Interviewer: What is the target, and where is the site?

Designer: It is a polyketide cyclase from unclassified Alphaproteobacteria, possibly just one domain. The site spans several strands and nearby loops. Every structure here is predicted, and every binding outcome is inferred from those structures, not measured.

Interviewer: The target sequence is: MLSLAPLPASAAEWSTILLEKVVNRTPDQTWAKIGPYCAIAQWLKVTCAITAGNQVSAGTNRLLNGNNNEVMVASTPWSYTYAQQASPIFYHGTLAVEPMDRGRQTKIVYTLFYDIEPLKTKDKRQADRDRRTRRFSEALDNMKALAESD

The starting minibinder, our first lead, is: MRFTLQFRNDGDRRFDVDAYIRKDEDGEPKLAMFIIETDSSGRILRRKPSVRRLSSATVKSVESKLESLKGSEPAVVDVDDDDDILSFLLSR

Structure prediction before any mutation:
């Protein structure tokens, strides 16, 4: 019978994924479409319900697909950062917009942060990173379409 | 258990901290923090993950401090980095 020895504590090793998309609308027009906290339902193709708070304030909770709670931990006029409440990888995402072309265009900037230590192998880490990159690149395409719609 | 804390220094910078105490596979408690620093214009200056080991002797006091700060107005504390946040959490 093999005993399981606990592994020594390890320093967190973080992964960052940064994605960008240019939108042919002003930052205010873009943020009005993508920035409300449950607008994620449209651009990530999930269900979303506000379970505490409102669409814009830090401290707000959104429940995605009935089982994934995300808390907004910080906001600015053109950004919010959220965390998945039950994340073993301490996941945080920041959605932000920045002005371009003297404010006639917008750059959407989406940044994902997470601890890769629970993803124990290089192959699992790469597969997880590739999947997140594909999913959120599609989300940015959807955000652009949403922001540019009337 | 998860806590969101707010700090500001001199009124010019704001720090939003998502913090909780977790145990890794070795059973040792750690304070996990995600720190978001913004300036007075609302620009994000930094986002910094931090994981700090806690001694068994301090874990309960840090938990109590975190619980007492839950839902409070921002603490006005001279904060520049995660060491300052930890020092505050360890203080009375």
């Amino acid at each position: 019978m093999l005993s399981l020895a606990p592994l020594p504590a390890s320093a967190a090793e973080w992964s960052t994924i940064l994605l960008e998309k240019v939108v042919n609308r002003t930052p205010d027009q873009t943020w009005a479409k993508i920035g409300p906290y449950c607008a994620i339902a449209q651009w990530l193709k999930v269900t979303c319900a506000i379970t505490a708070g409102n669409q814009v304030s830090a401290g707000t909770n959104r429940l995605l697909n009935g089982n994934n709670n995300e808390v907004m931990v910080a906001s600015t006029p053109w950004s919010y950062t959220y965390a998945q409440q039950a994340s073993p990888i301490f996941y945080h995402g920041t959605l932000a917009v920045e002005p371009m072309d003297r404010g006639r265009q917008t750059k959407i900037v989406y940044t994902l942060f997470y601890d890769i230590e629970p993803l124990k192998t290089k192959d699992k880490r790469q597969a997880d990173r590739d999947r997140r990159t594909r999913r959120f690149s599609e989300a940015l395409d959807n955000m652009k379409a949403l922001a540019e719609s009337d | 258990m998860r806590f969101t804390l707010q700090f500001r220094n001199d009124g010019d910078r704001r720090f939003d901290v998502d913090a909780y105490i977790r145990k890794d596979e070795d059973g040792e408690p750690k304070l996990a923090m995600f720190i978001i620093e913004t300036d007075s214009s609302g620009r994000i200056l930094r986002r910094k993950p931090s994981v700090r080991r806690l001694s068994s002797a301090t874990v309960k006091s840090v938990e109590s401090k975190l619980e007492s700060l839950k839902g409070s107005e921002p603490a006005v504390v001279d904060v520049d980095d995660d060491d300052d946040i930890l020092s505050f959490l360890l203080s009375r």

Binder Glu25, in a loop, forms a salt bridge with target Lys120. Does Glu25Val give the target a stronger predicted partner?

Designer: No, a weaker one. Valine only grazes that lysine, and the lost charge pairing probably explains the drop.

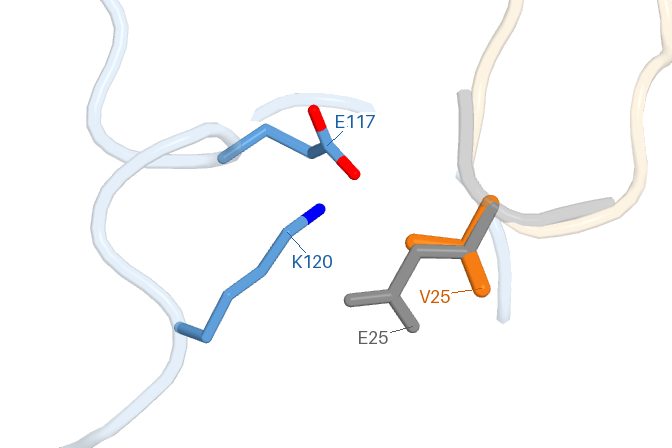
Glu25Val near target Glu117 and Lys120, with the old side chain gray, the new one orange and target residues blue. These views use one predicted model apiece and draw its polar contacts as dashes; the description keeps to bonds found in a majority of the models.

Interviewer: Binder Phe34, on strand 3, rests against target Phe90, His92 and Phe113. Is Phe34Tyr predicted to improve on the current lead?

Designer: No, it is a large step backward. Tyrosine trades target Phe90 for Thr81 and hydrogen-bonds to target Thr94, while binder Arg47 loses its bond to that threonine. The added hydroxyl may be competing for it.

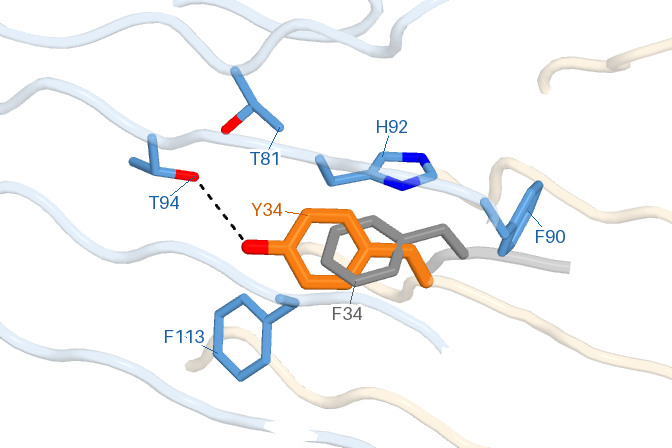
Phe34Tyr with target Thr81, Phe90, His92, Thr94 and Phe113.

Interviewer: That Arg47, on strand 4, also lies against target Phe113. Does Arg47Lys outperform the current lead in predicted binding?

Designer: No, it underperforms badly. Lysine touches target Thr94, Thr111 and Phe113 but makes no hydrogen bond, so positive charge alone seems insufficient.

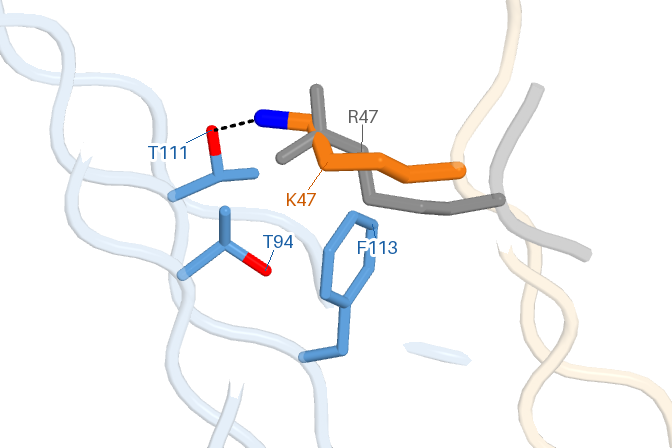
Arg47Lys with target Thr94, Thr111 and Phe113.

Interviewer: On strand 2, binder Asp18 touches target Val73 and hydrogen-bonds to His92. Is Asp18Leu predicted to be the better binder?

Designer: No, far worse, and no reliable placement emerges. Leucine's side chain cannot hydrogen-bond, which may be why.

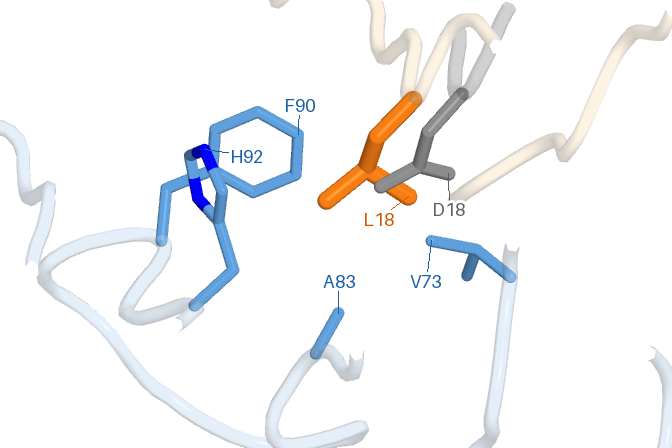
Asp18Leu with target Val73 and His92.

Interviewer: Binder Asp26, in a loop, has no lasting target contact. I need predicted binding at least as good as the current lead's. Does Asp26Glu clear that bar?

Designer: No, it falls short. Glutamate finds no steady partner either, though binder Arg53 now meets target Leu7. The contacts don't explain the loss.

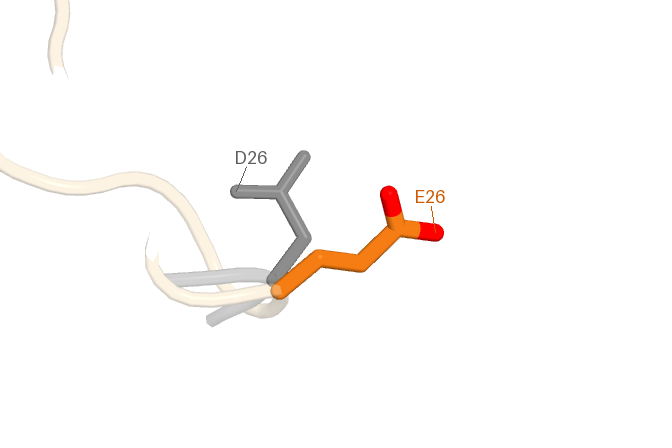
Asp26Glu, with no target residue close enough to draw.

Interviewer: Binder Ile44, another loop residue, skims target Thr76, Ser79 and Thr94. Could you check whether Ile44Ala makes a stronger predicted partner?

Designer: It makes a weaker one. Alanine skims only Thr76, the binder shifts, and its Phe34 leaves target Phe90. Isoleucine's bulk may help position the binder.

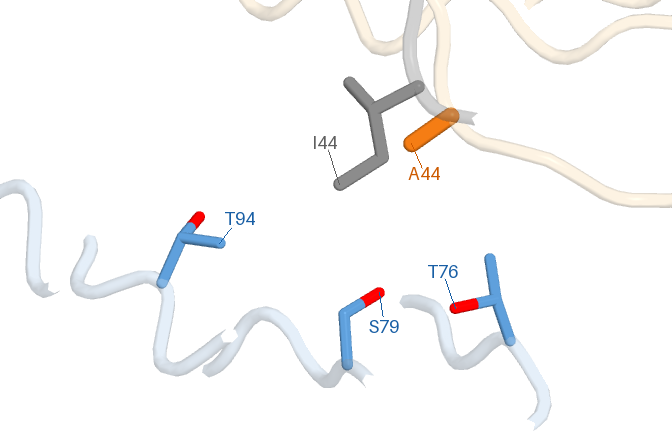
Ile44Ala with target Thr76, Ser79 and Thr94.

Interviewer: This round, Phe34Leu/Arg47Leu replaces both the ring among the target's aromatics and the arginine bonded to target Thr94. Is that a predicted improvement?

Designer: No, a step backward. Binder Leu34 keeps only target His92, and binder Leu47 touches target Thr94 and Phe113 without a hydrogen bond. The binder moves and gains contacts, including a salt bridge from its Lys30 to target Glu117, but these apparently don't compensate. Neither substitution can be blamed alone.

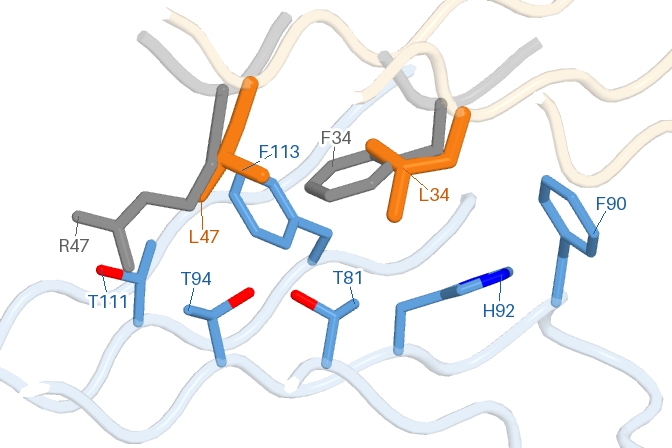
Phe34Leu/Arg47Leu with target Phe90, His92, Thr94 and Phe113.

Interviewer: Binder Met33, on strand 3, only brushes target Phe90. Is Met33Thr expected to outperform the current lead?

Designer: Yes, by a wide margin, and it becomes the current lead. Threonine's contact is just as faint, but the binder settles differently: its Arg2 gains a hydrogen bond to the backbone of target Gln85, while its Arg22 loses a salt bridge to target Asp115. Beta-branched threonine suits strands, so the benefit may be indirect.

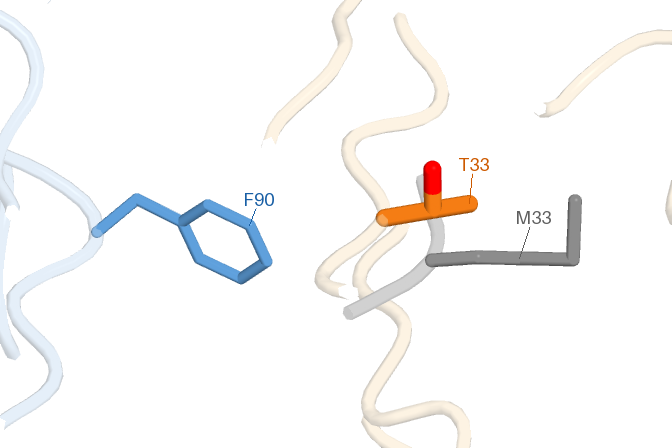
Met33Thr with target Phe90.

Interviewer: Asp18Pro/Ile44Val changes the aspartate bonded to target His92 and the isoleucine skimming target Ser79 and Thr94. Is it predicted to bind better?

Designer: No, much worse, with no dependable binding arrangement. Proline cannot supply that hydrogen bond and tends to disrupt strands. That would fit the Asp18Leu result, although the valine may contribute.

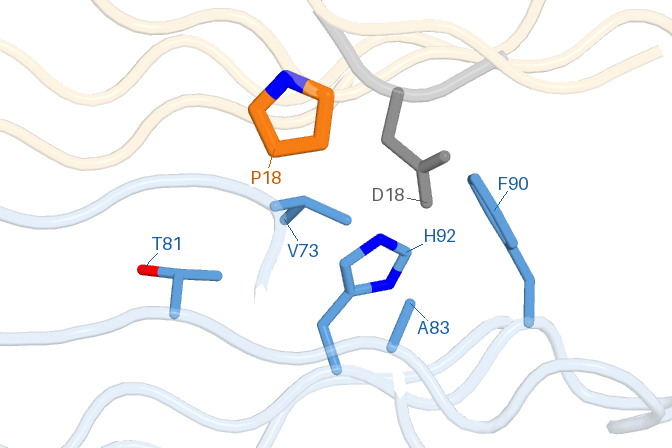
Asp18Pro with target Val73 and His92.

Interviewer: Binder Arg52, on strand 4, lightly touches target Ser10. Does Arg52Tyr at least match the current lead in predicted binding?

Designer: No, it falls far short. Tyrosine leans on target Pro6 and the binder shifts, perhaps into a less favorable fit.

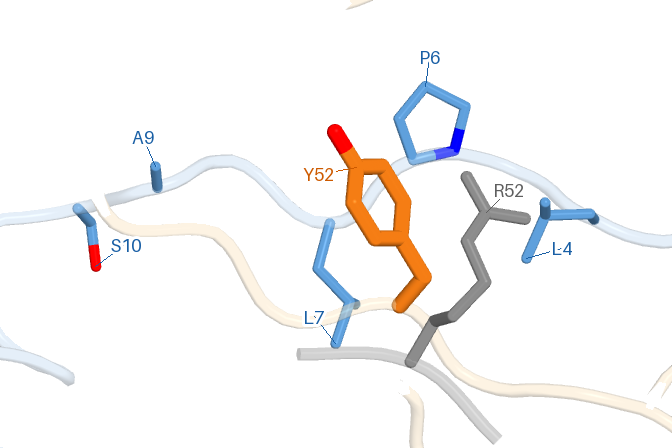
Arg52Tyr with target Pro6 and Ser10.

Interviewer: Back to binder Phe34, against target Phe90, His92 and Phe113. Does Phe34Ala give a stronger predicted partner?

Designer: No, a much weaker one. The binder moves, and alanine retains only target His92. A methyl group is probably too small to span that aromatic patch.

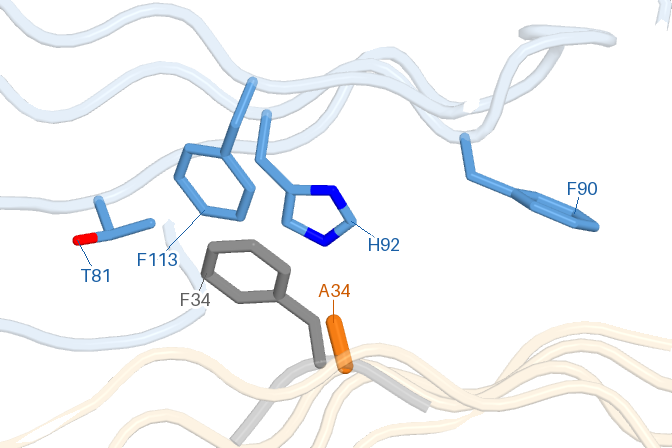
Phe34Ala with target Phe90, His92 and Phe113.

Interviewer: Binder Ala32, on strand 3, touches target Phe90, while binder Arg47 engages target Thr94 and Phe113. Is Ala32Arg/Arg47His predicted to be an improvement?

Designer: Yes, an improvement, and both substitutions join the current lead. Binder Arg32 keeps target Phe90 and adds a salt bridge to Asp115. Histidine preserves the old arginine's packing and hydrogen bond. Binder Ile36 loses target Ala74, and binder Val51 loses target Trp14. Adding a charge pair while keeping the hydrogen bond may outweigh those losses, but neither substitution is tested alone.

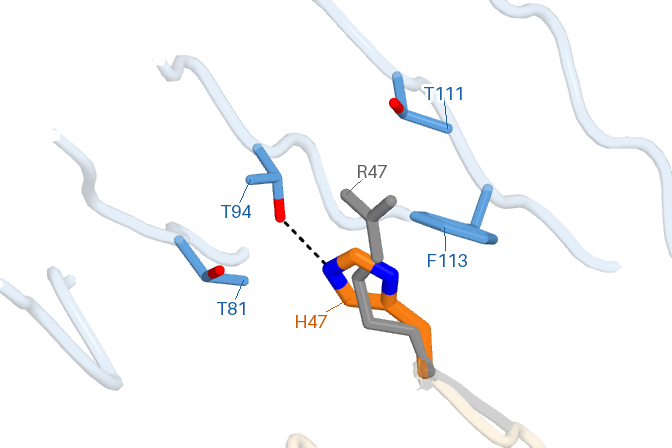
Arg47His with target Thr94 and Phe113.

Interviewer: Binder Arg2, on strand 1, bonds to the backbone of target Gln85 and lies against Phe90. Is Arg2Glu expected to outperform the current lead?

Designer: No, it underperforms. Glutamate loses both contacts and scarcely reaches target Ala83, probably because it is shorter and cannot donate a hydrogen bond.

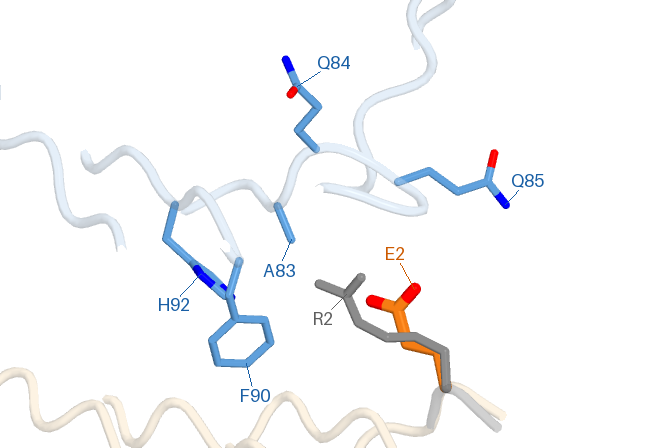
Arg2Glu with target Ala83, Gln85 and Phe90.

Interviewer: Binder Leu90, in helix 2, sits against target Leu4. Is Leu90Phe predicted to be the better binder?

Designer: No, predicted worse. The ring keeps that contact, while binder Val51 loses target Ala12. The local contacts offer no clear explanation.

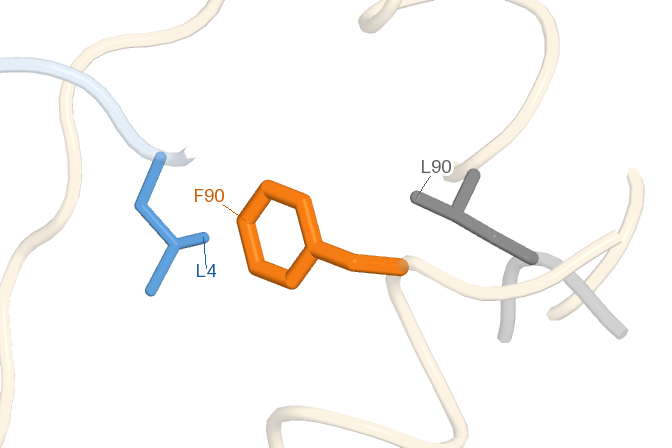
Leu90Phe with target Leu4.

Interviewer: Binder Tyr20, on strand 2, rests on target Phe90. With the current lead's predicted binding as the bar, does Tyr20Glu clear it?

Designer: Yes, and surpasses it, so the substitution stays. Glutamate hardly reaches Phe90, but binder Val51 regains target Trp14. That restored packing may help, though its link to the substitution is unclear.

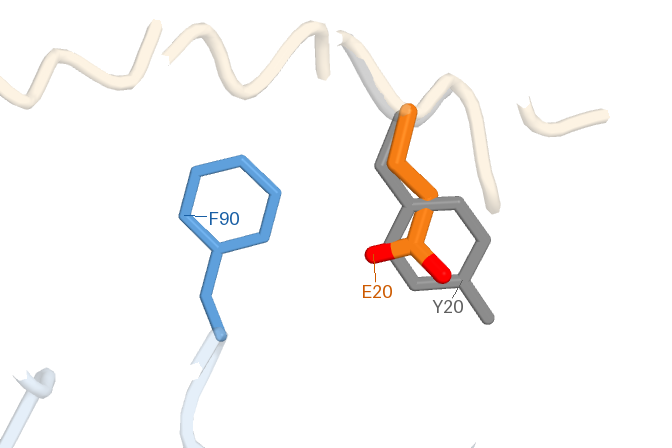
Tyr20Glu with target Phe90.

Interviewer: Which design comes out best overall?

Designer: Tyr20Glu/Ala32Arg/Met33Thr/Arg47His, which has a confidently modelled interface and is predicted to bind far better than the start.

Its sequence is: MRFTLQFRNDGDRRFDVDAEIRKDEDGEPKLRTFIIETDSSGRILRHKPSVRRLSSATVKSVESKLESLKGSEPAVVDVDDDDDILSFLLSR

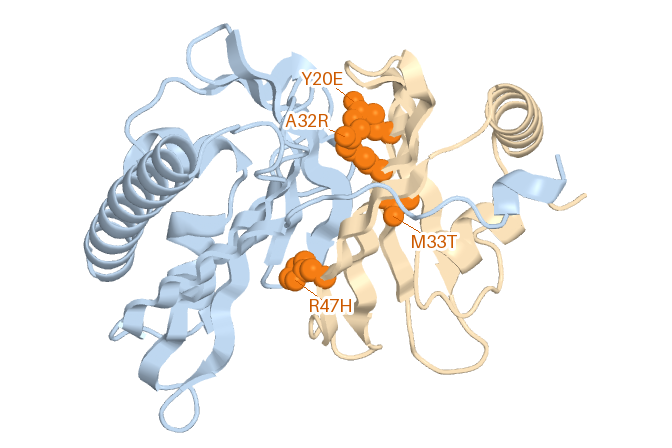
The whole final complex, with the target pale blue, the binder pale orange and the side chains that differ from the start as orange spheres.

Interviewer: What does this target want from a binder?

Designer: The predictions favor phenylalanine at binder position 34, against target Phe90, His92 and Phe113. Every replacement tried there loses Phe90. Around it they favor hydrogen-bonding side chains: aspartate at 18 for target His92, histidine or arginine at 47 for target Thr94, and arginine at 2 for the backbone of target Gln85. Nonpolar binder Pro49 and Val51 cover target Trp14.

They also favor binder Thr33, Glu20 and, together with His47, Arg32, although its salt bridge is not evident in the final model.

They disfavor shrinking or hydroxylating the ring at 34, removing those hydrogen bonds, and giving up the charge at 25. Faint contact does not make a position safe to change: substitutions at binder positions 26, 44 and 52 all weaken predicted binding.